The target is a DUF982 domain-containing protein from Mesorhizobium: MLRVPQSQFLGPEDLAICQRVFDQICADAMLDRDSTDSQALALTVLTFFQRGAVDHDELLAAVLSRLEEFTKPRGEN

The starting binder is an antibody Fv: VH: QVQLVQSGAEVKKPGSSVKVSCKASGYYVGFSSINWVRQAPGQGLEWMGRIAFINGKTDYNGKFKGRVTITADKSTSTAYMELSSLRSEDTAVYYCARKNLSKEGFEYWGQGTLVTVSS VL: DIVMTQTPLSLPVTPGEPASISCRSSKSLLDSYGIQSLYWYLQKPGQSPQLLIYQASNRASGVPDRFSGSGSGTDFTLKISRVEAEDVGVYYCAQGKELPITFGGGTKVEIK

This is the structural model for those sequences.
Amino acid sequence: MLRVPQSQFLGPEDLAICQRVFDQICADAMLDRDSTDSQALALTVLTFFQRGAVDHDELLAAVLSRLEEFTKPRGEN
Amino acid sequence: QVQLVQSGAEVKKPGSSVKVSCKASGYYVGFSSINWVRQAPGQGLEWMGRIAFINGKTDYNGKFKGRVTITADKSTSTAYMELSSLRSEDTAVYYCARKNLSKEGFEYWGQGTLVTVSS
Amino acid sequence: DIVMTQTPLSLPVTPGEPASISCRSSKSLLDSYGIQSLYWYLQKPGQSPQLLIYQASNRASGVPDRFSGSGSGTDFTLKISRVEAEDVGVYYCAQGKELPITFGGGTKVEIK
Repeated sequence: MLRVPQSQFLGPEDLAICQRVFDQICADAMLDRDSTDSQALALTVLTFFQRGAVDHDELLAAVLSRLEEFTKPRGEN
Repeated sequence: QVQLVQSGAEVKKPGSSVKVSCKASGYYVGFSSINWVRQAPGQGLEWMGRIAFINGKTDYNGKFKGRVTITADKSTSTAYMELSSLRSEDTAVYYCARKNLSKEGFEYWGQGTLVTVSS
Repeated sequence: DIVMTQTPLSLPVTPGEPASISCRSSKSLLDSYGIQSLYWYLQKPGQSPQLLIYQASNRASGVPDRFSGSGSGTDFTLKISRVEAEDVGVYYCAQGKELPITFGGGTKVEIK
């Protein structure tokens, strides 16, 4: 069965939400738009949007929580 | 809960420098910035600049260009504002502040640090 | 720099009566996302500023519903429907659209 997954296409409203969250974090953290950090952020934003965090506040909260988790000390490897 | 705790009051002579600290706690600082805002006695609020913890980049209000230096130590979650060549008109309460990113307003403020510049 | 002009400078009020504060910006505060980048702060006597209203019209957490913000572009208003004794202090508007971030000159609200 072939179908184009809805999660691979962002309509104008979906893109606007993702773009706004990305821009907010980049602006506050002063990230260069071409940096490795900004590329990883963009991917993180899209990933959470595709997992169902489609509201601006929900998406922002999910992304920030993920970033916090990755930078905390972890148990032994 | 987010807290910003600043260093204590200082009395300085004209021509000297002051360095005020702002320690952040209750959140991860790495993807955030600290802003500095001052308030002269009986006067309004004046934004001085900001620093991002992740990369140390700064933005300054051009009014203070050359006299203000903002730094940060991510390992201690502490930002610093240094103002050099002090004048009597630099007597003010200096605040650090952080945005709530969803609201984009300064929701979190330090308690303020009074710097008095007098002969 | 975006200049923020507040009026009135001083606003004595009788408890229970309404109050209104005007803020004008020298440039539109509407951003590319359709957000009015205008903020209201209250500084109570001896305290740090506290965020009251964000993005022109939204109340921050814990702010009573007697506070409301409105306006767009260059013309904004903060209203207090019934002033209470705990509302005394200096109110500042601020813009967050461009650096440097700039504040209005403040409006001192006091009980007469």

The site is mostly helical, with target residues 19–29 and 56–71 on either side of a loop carrying Met30 and Leu31. Binder residues take the prefix H: or L: and are numbered sequentially along each chain; target residues have no prefix. At the start, CDR-H1 lies against Asp28, Leu67 and Glu68, CDR-H2 covers the Met30 loop, CDR-H3 reaches Gln24, Ile25 and Leu64, and CDR-L1 meets Arg20 and Asp23.

All structures and binding effects here are computed, and only experiment could confirm them. Each variant is compared with the template, the best design up to that point.

## Variant 1: H:Asp59→Tyr

Under the H:Asp59→Tyr variant, interaction with the target is predicted to be disfavoured. Both side chains only graze Met30 from CDR-H2, so the ring adds no real contact, while H:Arg50 loses its packing on that methionine. The extra bulk may disturb this neighbour.

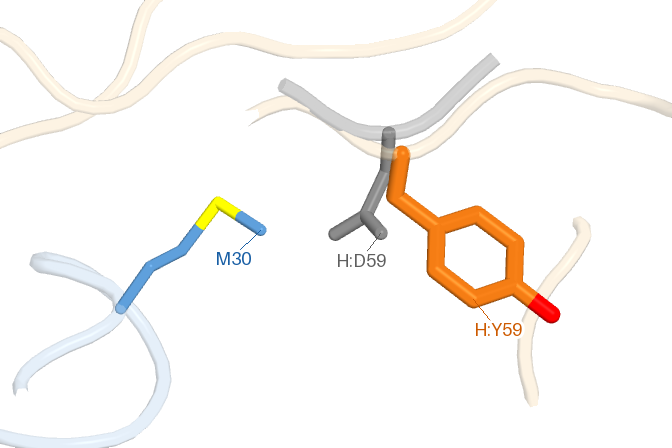
H:Asp59→Tyr beside Met30, with the old side chain gray, the new one orange and the target's residues blue. In every panel, a dashed line is a polar contact in that particular model; a bond that most other predictions lack is treated as absent in the text.

## Variant 2: H:Phe31→Val

What is modeled in this case is H:Phe31→Val, and it appears to enhance binding. In CDR-H1, valine keeps the contact with Leu67 but gives up Leu31. Nearby, H:Tyr28 trades its packing on Thr71 for Leu64 and Ser65 and gains a hydrogen bond to the Ala61 backbone. The smaller side chain probably lets the loop settle along the helix. This becomes the template.

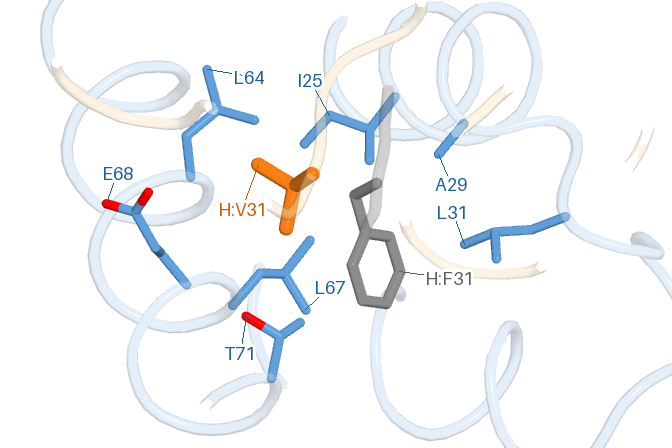
H:Phe31→Val with Leu31, Leu64, Leu67 and nearby target residues.

## Variant 3: L:Tyr33→Ser

Basically, L:Tyr33→Ser pushes predicted binding downward. The CDR-L1 tyrosine lies against Gln19, Arg20 and Asp23 and hydrogen-bonds to the aspartate. Serine holds no steady contact: it has a hydroxyl too, but evidently lacks the reach and flat surface of the ring.

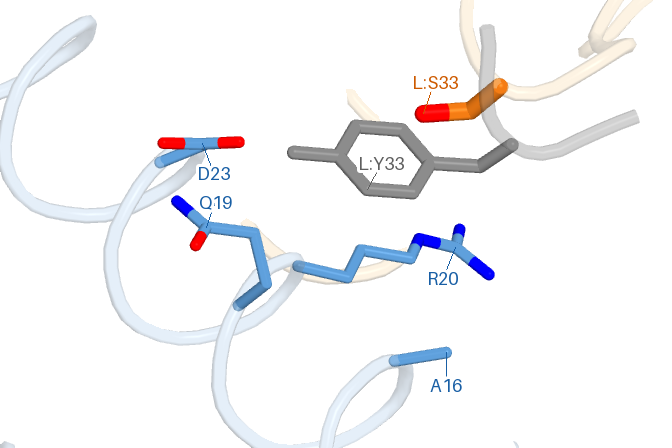
L:Tyr33→Ser with Gln19, Arg20 and Asp23.

## Variant 4: H:Val29→Pro

Here H:Val29→Pro lowers modeled binding. The valine backbone hydrogen-bonds to Glu68, whereas proline hardly meets it, and the backbone bond from H:Tyr28 to Glu68 also goes. Proline has no amide hydrogen to donate and restricts the loop, which likely explains the loss. New bonds from H:Ser33 to Asp28 do not make up for it.

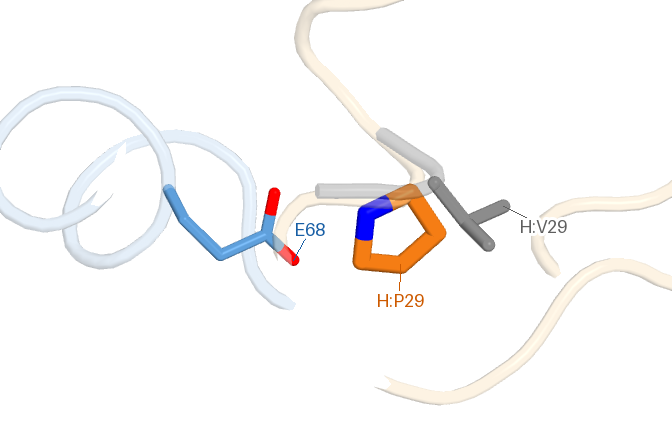
H:Val29→Pro next to Glu68.

## Variant 5: H:Gly26→Asn

Should the binder carry H:Gly26→Asn, its affinity is expected to fall. Glycine only brushes Glu68, and asparagine makes no lasting contact. The damage seems indirect: H:Tyr28 loses its hold on Ala61, Ser65 and Glu68, although H:Ser33 gains a bond to Asp28. Glycine may allow a backbone shape that positions CDR-H1.

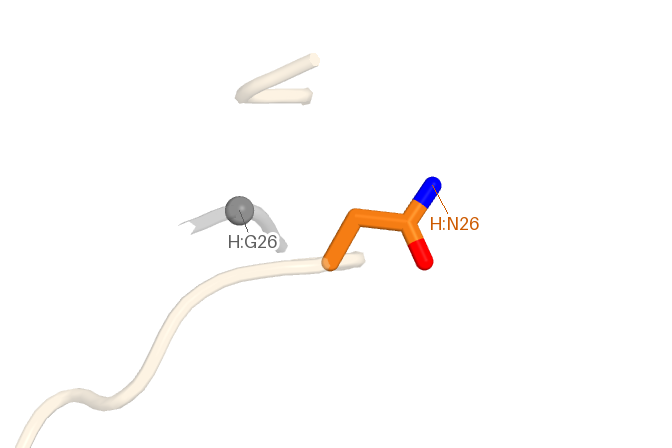
H:Gly26→Asn, with no target residue close enough to be drawn.

## Variant 6: H:Leu101→Phe

Under the H:Leu101→Phe variant, the computed interaction is disfavoured. This CDR-H3 leucine nestles among Gln24, Ile25, Asp28, Leu60 and Leu64. Phenylalanine keeps all but Gln24, while H:Ala52 and H:Asn55 lose contact with Ala29. The ring suits the greasy surface chemically, but may be bulky enough to shift CDR-H2.

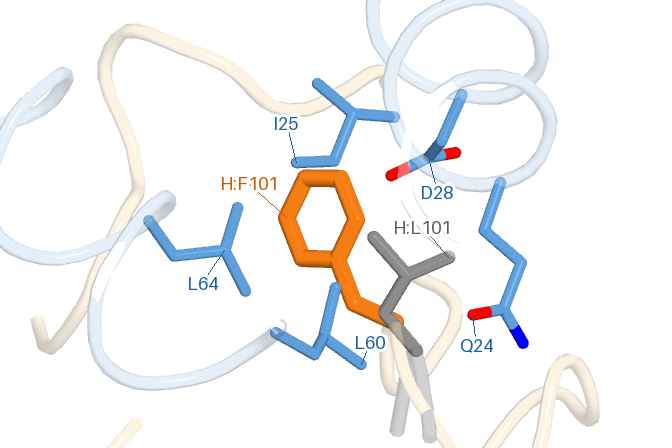
H:Leu101→Phe among Gln24, Ile25, Asp28, Leu60 and Leu64.

## Variant 7: L:Gln55→Tyr

What is modeled next is L:Gln55→Tyr, and it appears to leave binding about the same. The CDR-L2 glutamine scarcely reaches Arg20, while tyrosine hydrogen-bonds to it, and L:Tyr33 gains a bond to the Gln19 backbone. However, H:Ser102 loses its bond to Asp57, and H:Leu101 exchanges packing on Gln24 for a backbone bond. Gains and losses seem to cancel, and the template keeps glutamine.

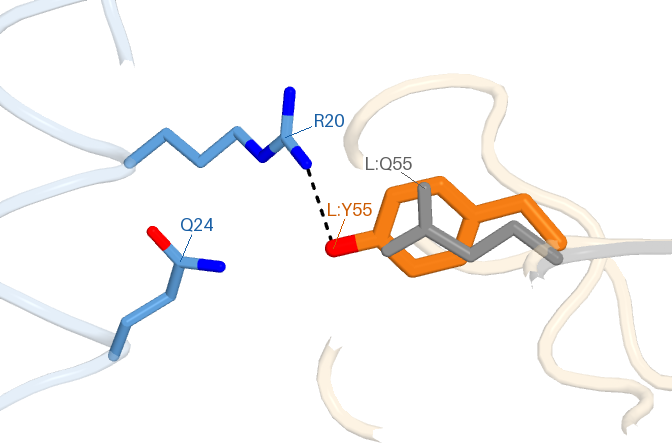
L:Gln55→Tyr with Arg20 and Gln24.

## Variant 8: H:Gly30→Arg

Basically, H:Gly30→Arg pushes computed binding upward. Glycine leaves Glu68 and Thr71 almost untouched. Arginine extends from CDR-H1 to lie along Glu68, Thr71 and Lys72, and hydrogen-bonds to Thr71. Its charge may suit the nearby glutamate, but no salt bridge appears, so added surface contact is the simpler explanation. The swap joins H:Val31 in the template.

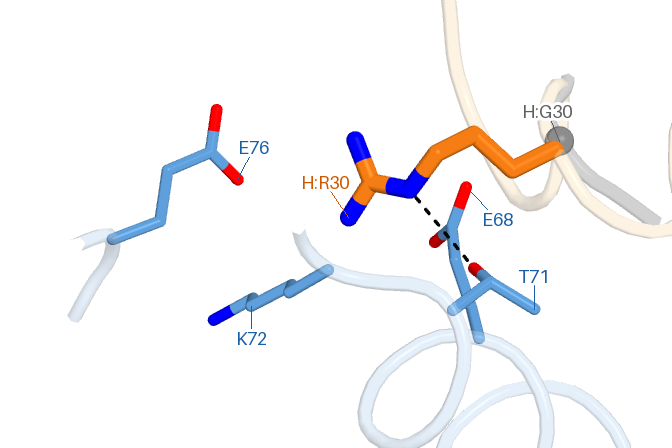
H:Gly30→Arg with Glu68, Thr71, Lys72 and Glu76.

## Variant 9: H:Arg50→Ile/H:Ile51→Met/H:Leu101→Val

Here H:Arg50→Ile/H:Ile51→Met/H:Leu101→Val lowers predicted binding. Isoleucine at H:50 still rests on Met30 but cannot make arginine's hydrogen bond to the Ala27 backbone. H:51 stays marginal to Met30, and the shorter valine at H:101 no longer reaches Ile25. Either loss could outweigh the new contacts that H:Arg30, H:Ala52 and H:Ile54 pick up, but the swaps cannot be separated.

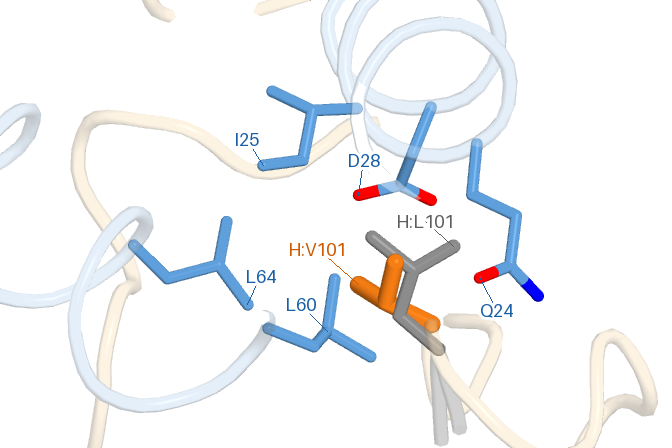
H:Leu101→Val among Gln24, Ile25, Asp28, Leu60 and Leu64.

## Variant 10: H:Tyr28→Thr/H:Ser33→Gly/L:Tyr33→Ser

Should the binder carry H:Tyr28→Thr/H:Ser33→Gly/L:Tyr33→Ser, its affinity is predicted to fall sharply. The complex cannot be placed reliably, so the new contacts are unknown. The swaps remove the ring lying on Leu64 and Ser65, the serine bonded to the Asp28 backbone, and the ring on Arg20 and Asp23. The light-chain swap is already unfavourable alone, and stripping separate anchors together probably compounds the cost.

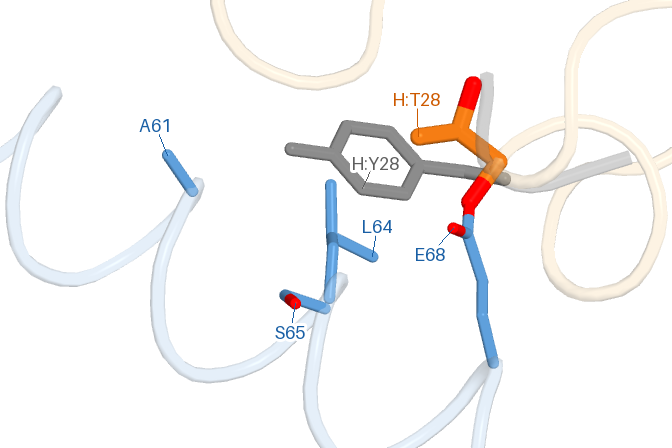
H:Tyr28→Thr with Ala61, Leu64, Ser65 and Glu68.

## Variant 11: H:Val31→His

Under the H:Val31→His variant, the modeled interaction is disfavoured. Valine now touches both Leu67 and Glu68, and histidine keeps only Leu67. H:Tyr28 loses Ala61 and Ser65 and H:Arg30 loses its packing on Glu68, despite a new salt bridge from H:Lys57 to Asp32. Like the original phenylalanine, this ring seems too large for the loop to seat well.

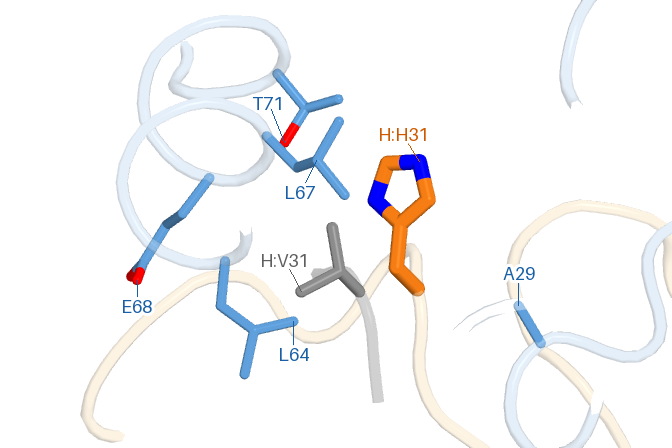
H:Val31→His with Leu64, Leu67, Glu68 and nearby target residues.

## Variant 12: H:Ser33→Asn

What is modeled in this case is H:Ser33→Asn, and it appears to impair binding severely. Both residues hydrogen-bond to the Asp28 backbone. Elsewhere, H:Arg50 loses its bond to Ala27 and H:Arg30 loosens from Glu68 and Thr71, while H:Tyr28 and CDR-H2 gain contacts. Asparagine may crowd a tight spot, though the contacts do not fully explain so large a drop.

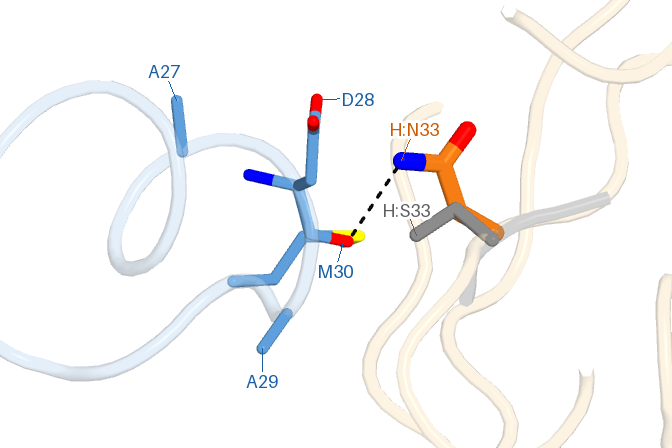
H:Ser33→Asn with Ala27, Asp28, Ala29 and Met30.

## Variant 13: H:Tyr28→His/H:Phe53→Leu/H:Ile54→Leu

Basically, H:Tyr28→His/H:Phe53→Leu/H:Ile54→Leu pushes predicted binding upward. Histidine gives up tyrosine's backbone bond to Glu68 but keeps the Ala61 bond and the packing on Leu64 and Ser65. It adds packing on Ala61 and hydrogen bonds to the backbone and side chain of Ser65. H:53 has no steady contact either way, H:54 goes from resting on Thr71 to skimming it and its surroundings, and H:Ala52 gains Met30. The compact polar ring is a plausible source of the gain, but is never tested alone. All three swaps enter the template.

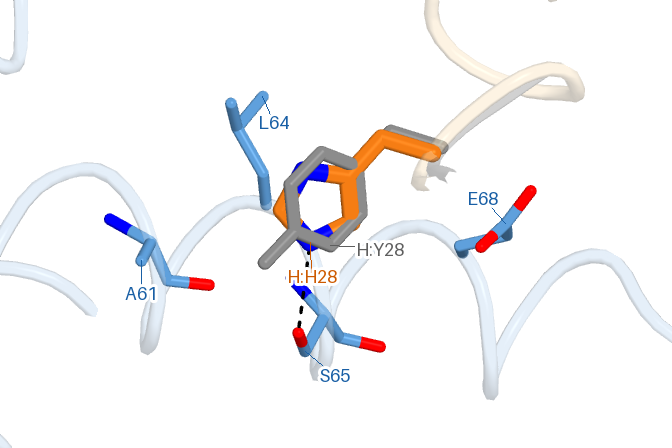
H:Tyr28→His with Ala61, Leu64, Ser65 and Glu68.

## Variant 14: H:Arg50→His

Here H:Arg50→His lowers computed binding. Histidine keeps the packing on Met30 but, like isoleucine earlier, misses the Ala27 backbone. H:Asn55 and H:His28 also lose their bonds to the backbones of Met30 and Ser65, respectively. The position seems to need a donor with arginine's length.

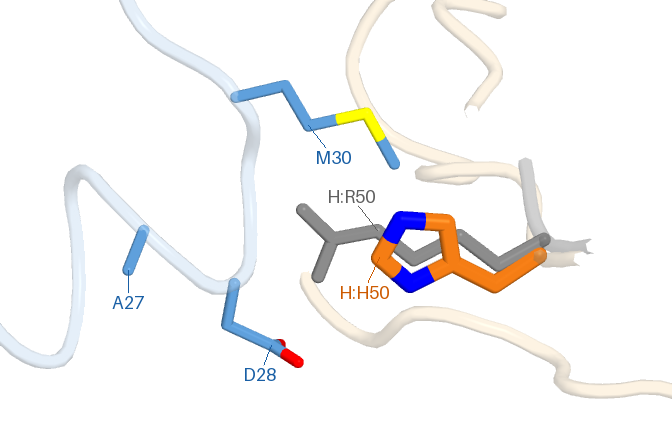
H:Arg50→His with Ala27, Asp28 and Met30.

## Variant 15: H:Leu101→Asp

Should the binder carry H:Leu101→Asp, its affinity is expected to fall steeply. The backbone bond to Gln24 survives, but of leucine's broad packing only Leu64 remains. A carboxylate is a poor match for a hydrophobic patch bordered by Asp28, and H:Glu104 also ends up near that like charge. Lost packing and repulsion probably both contribute.

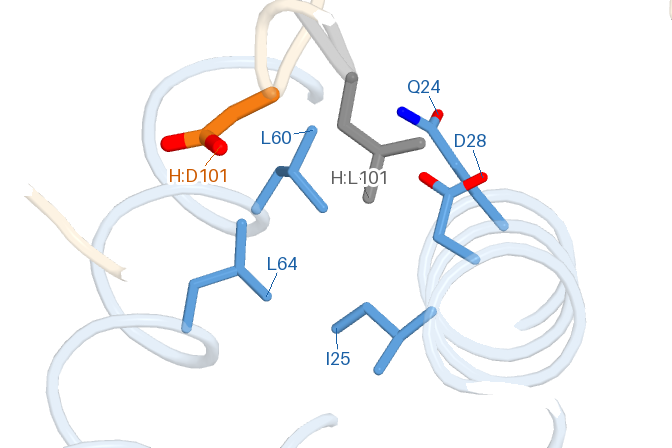
H:Leu101→Asp among Gln24, Ile25, Asp28, Leu60 and Leu64.

## What the target wants

The best design carries H:Tyr28→His/H:Gly30→Arg/H:Phe31→Val/H:Phe53→Leu/H:Ile54→Leu. Its interface is modeled with confidence, and it is predicted to bind far better than the starting Fv: VH: QVQLVQSGAEVKKPGSSVKVSCKASGYHVRVSSINWVRQAPGQGLEWMGRIALLNGKTDYNGKFKGRVTITADKSTSTAYMELSSLRSEDTAVYYCARKNLSKEGFEYWGQGTLVTVSS VL: DIVMTQTPLSLPVTPGEPASISCRSSKSLLDSYGIQSLYWYLQKPGQSPQLLIYQASNRASGVPDRFSGSGSGTDFTLKISRVEAEDVGVYYCAQGKELPITFGGGTKVEIK

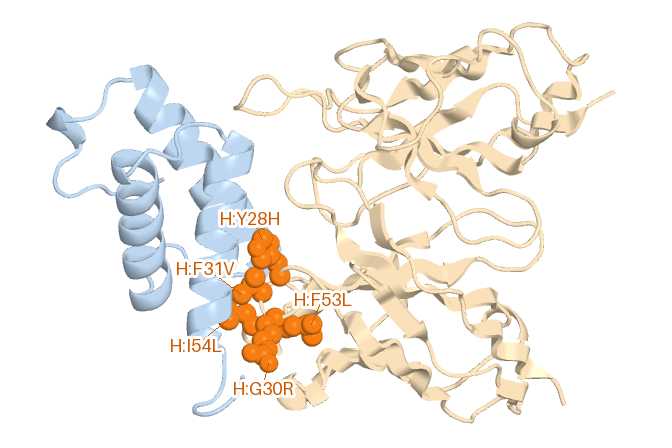
The whole final complex, with the target pale blue, the binder pale orange and side chains that differ from the start as orange spheres.

The predictions favour a CDR-H1 seated closely along the helix from Ala61 to Thr71. That means a small hydrophobic residue at H:31, a long side chain at H:30 to reach Glu68 and Lys72, and a hydrogen-bonding ring at H:28, with histidine in the best combination tried. Glycine at H:26 and a free backbone amide at H:29 appear to support this fit.

Elsewhere they favour leucine at H:101 against Ile25, Leu60 and Leu64, a small serine at H:33 and a long arginine at H:50 to bond with the backbone of Asp28 and Ala27, and tyrosine at L:33 over Arg20 and Asp23. They argue against rings at H:31 and H:59, proline at H:29, and shortening H:50 or L:33. Above all, they disfavour asparagine at H:33, an acid at H:101, and trimming several anchors at once.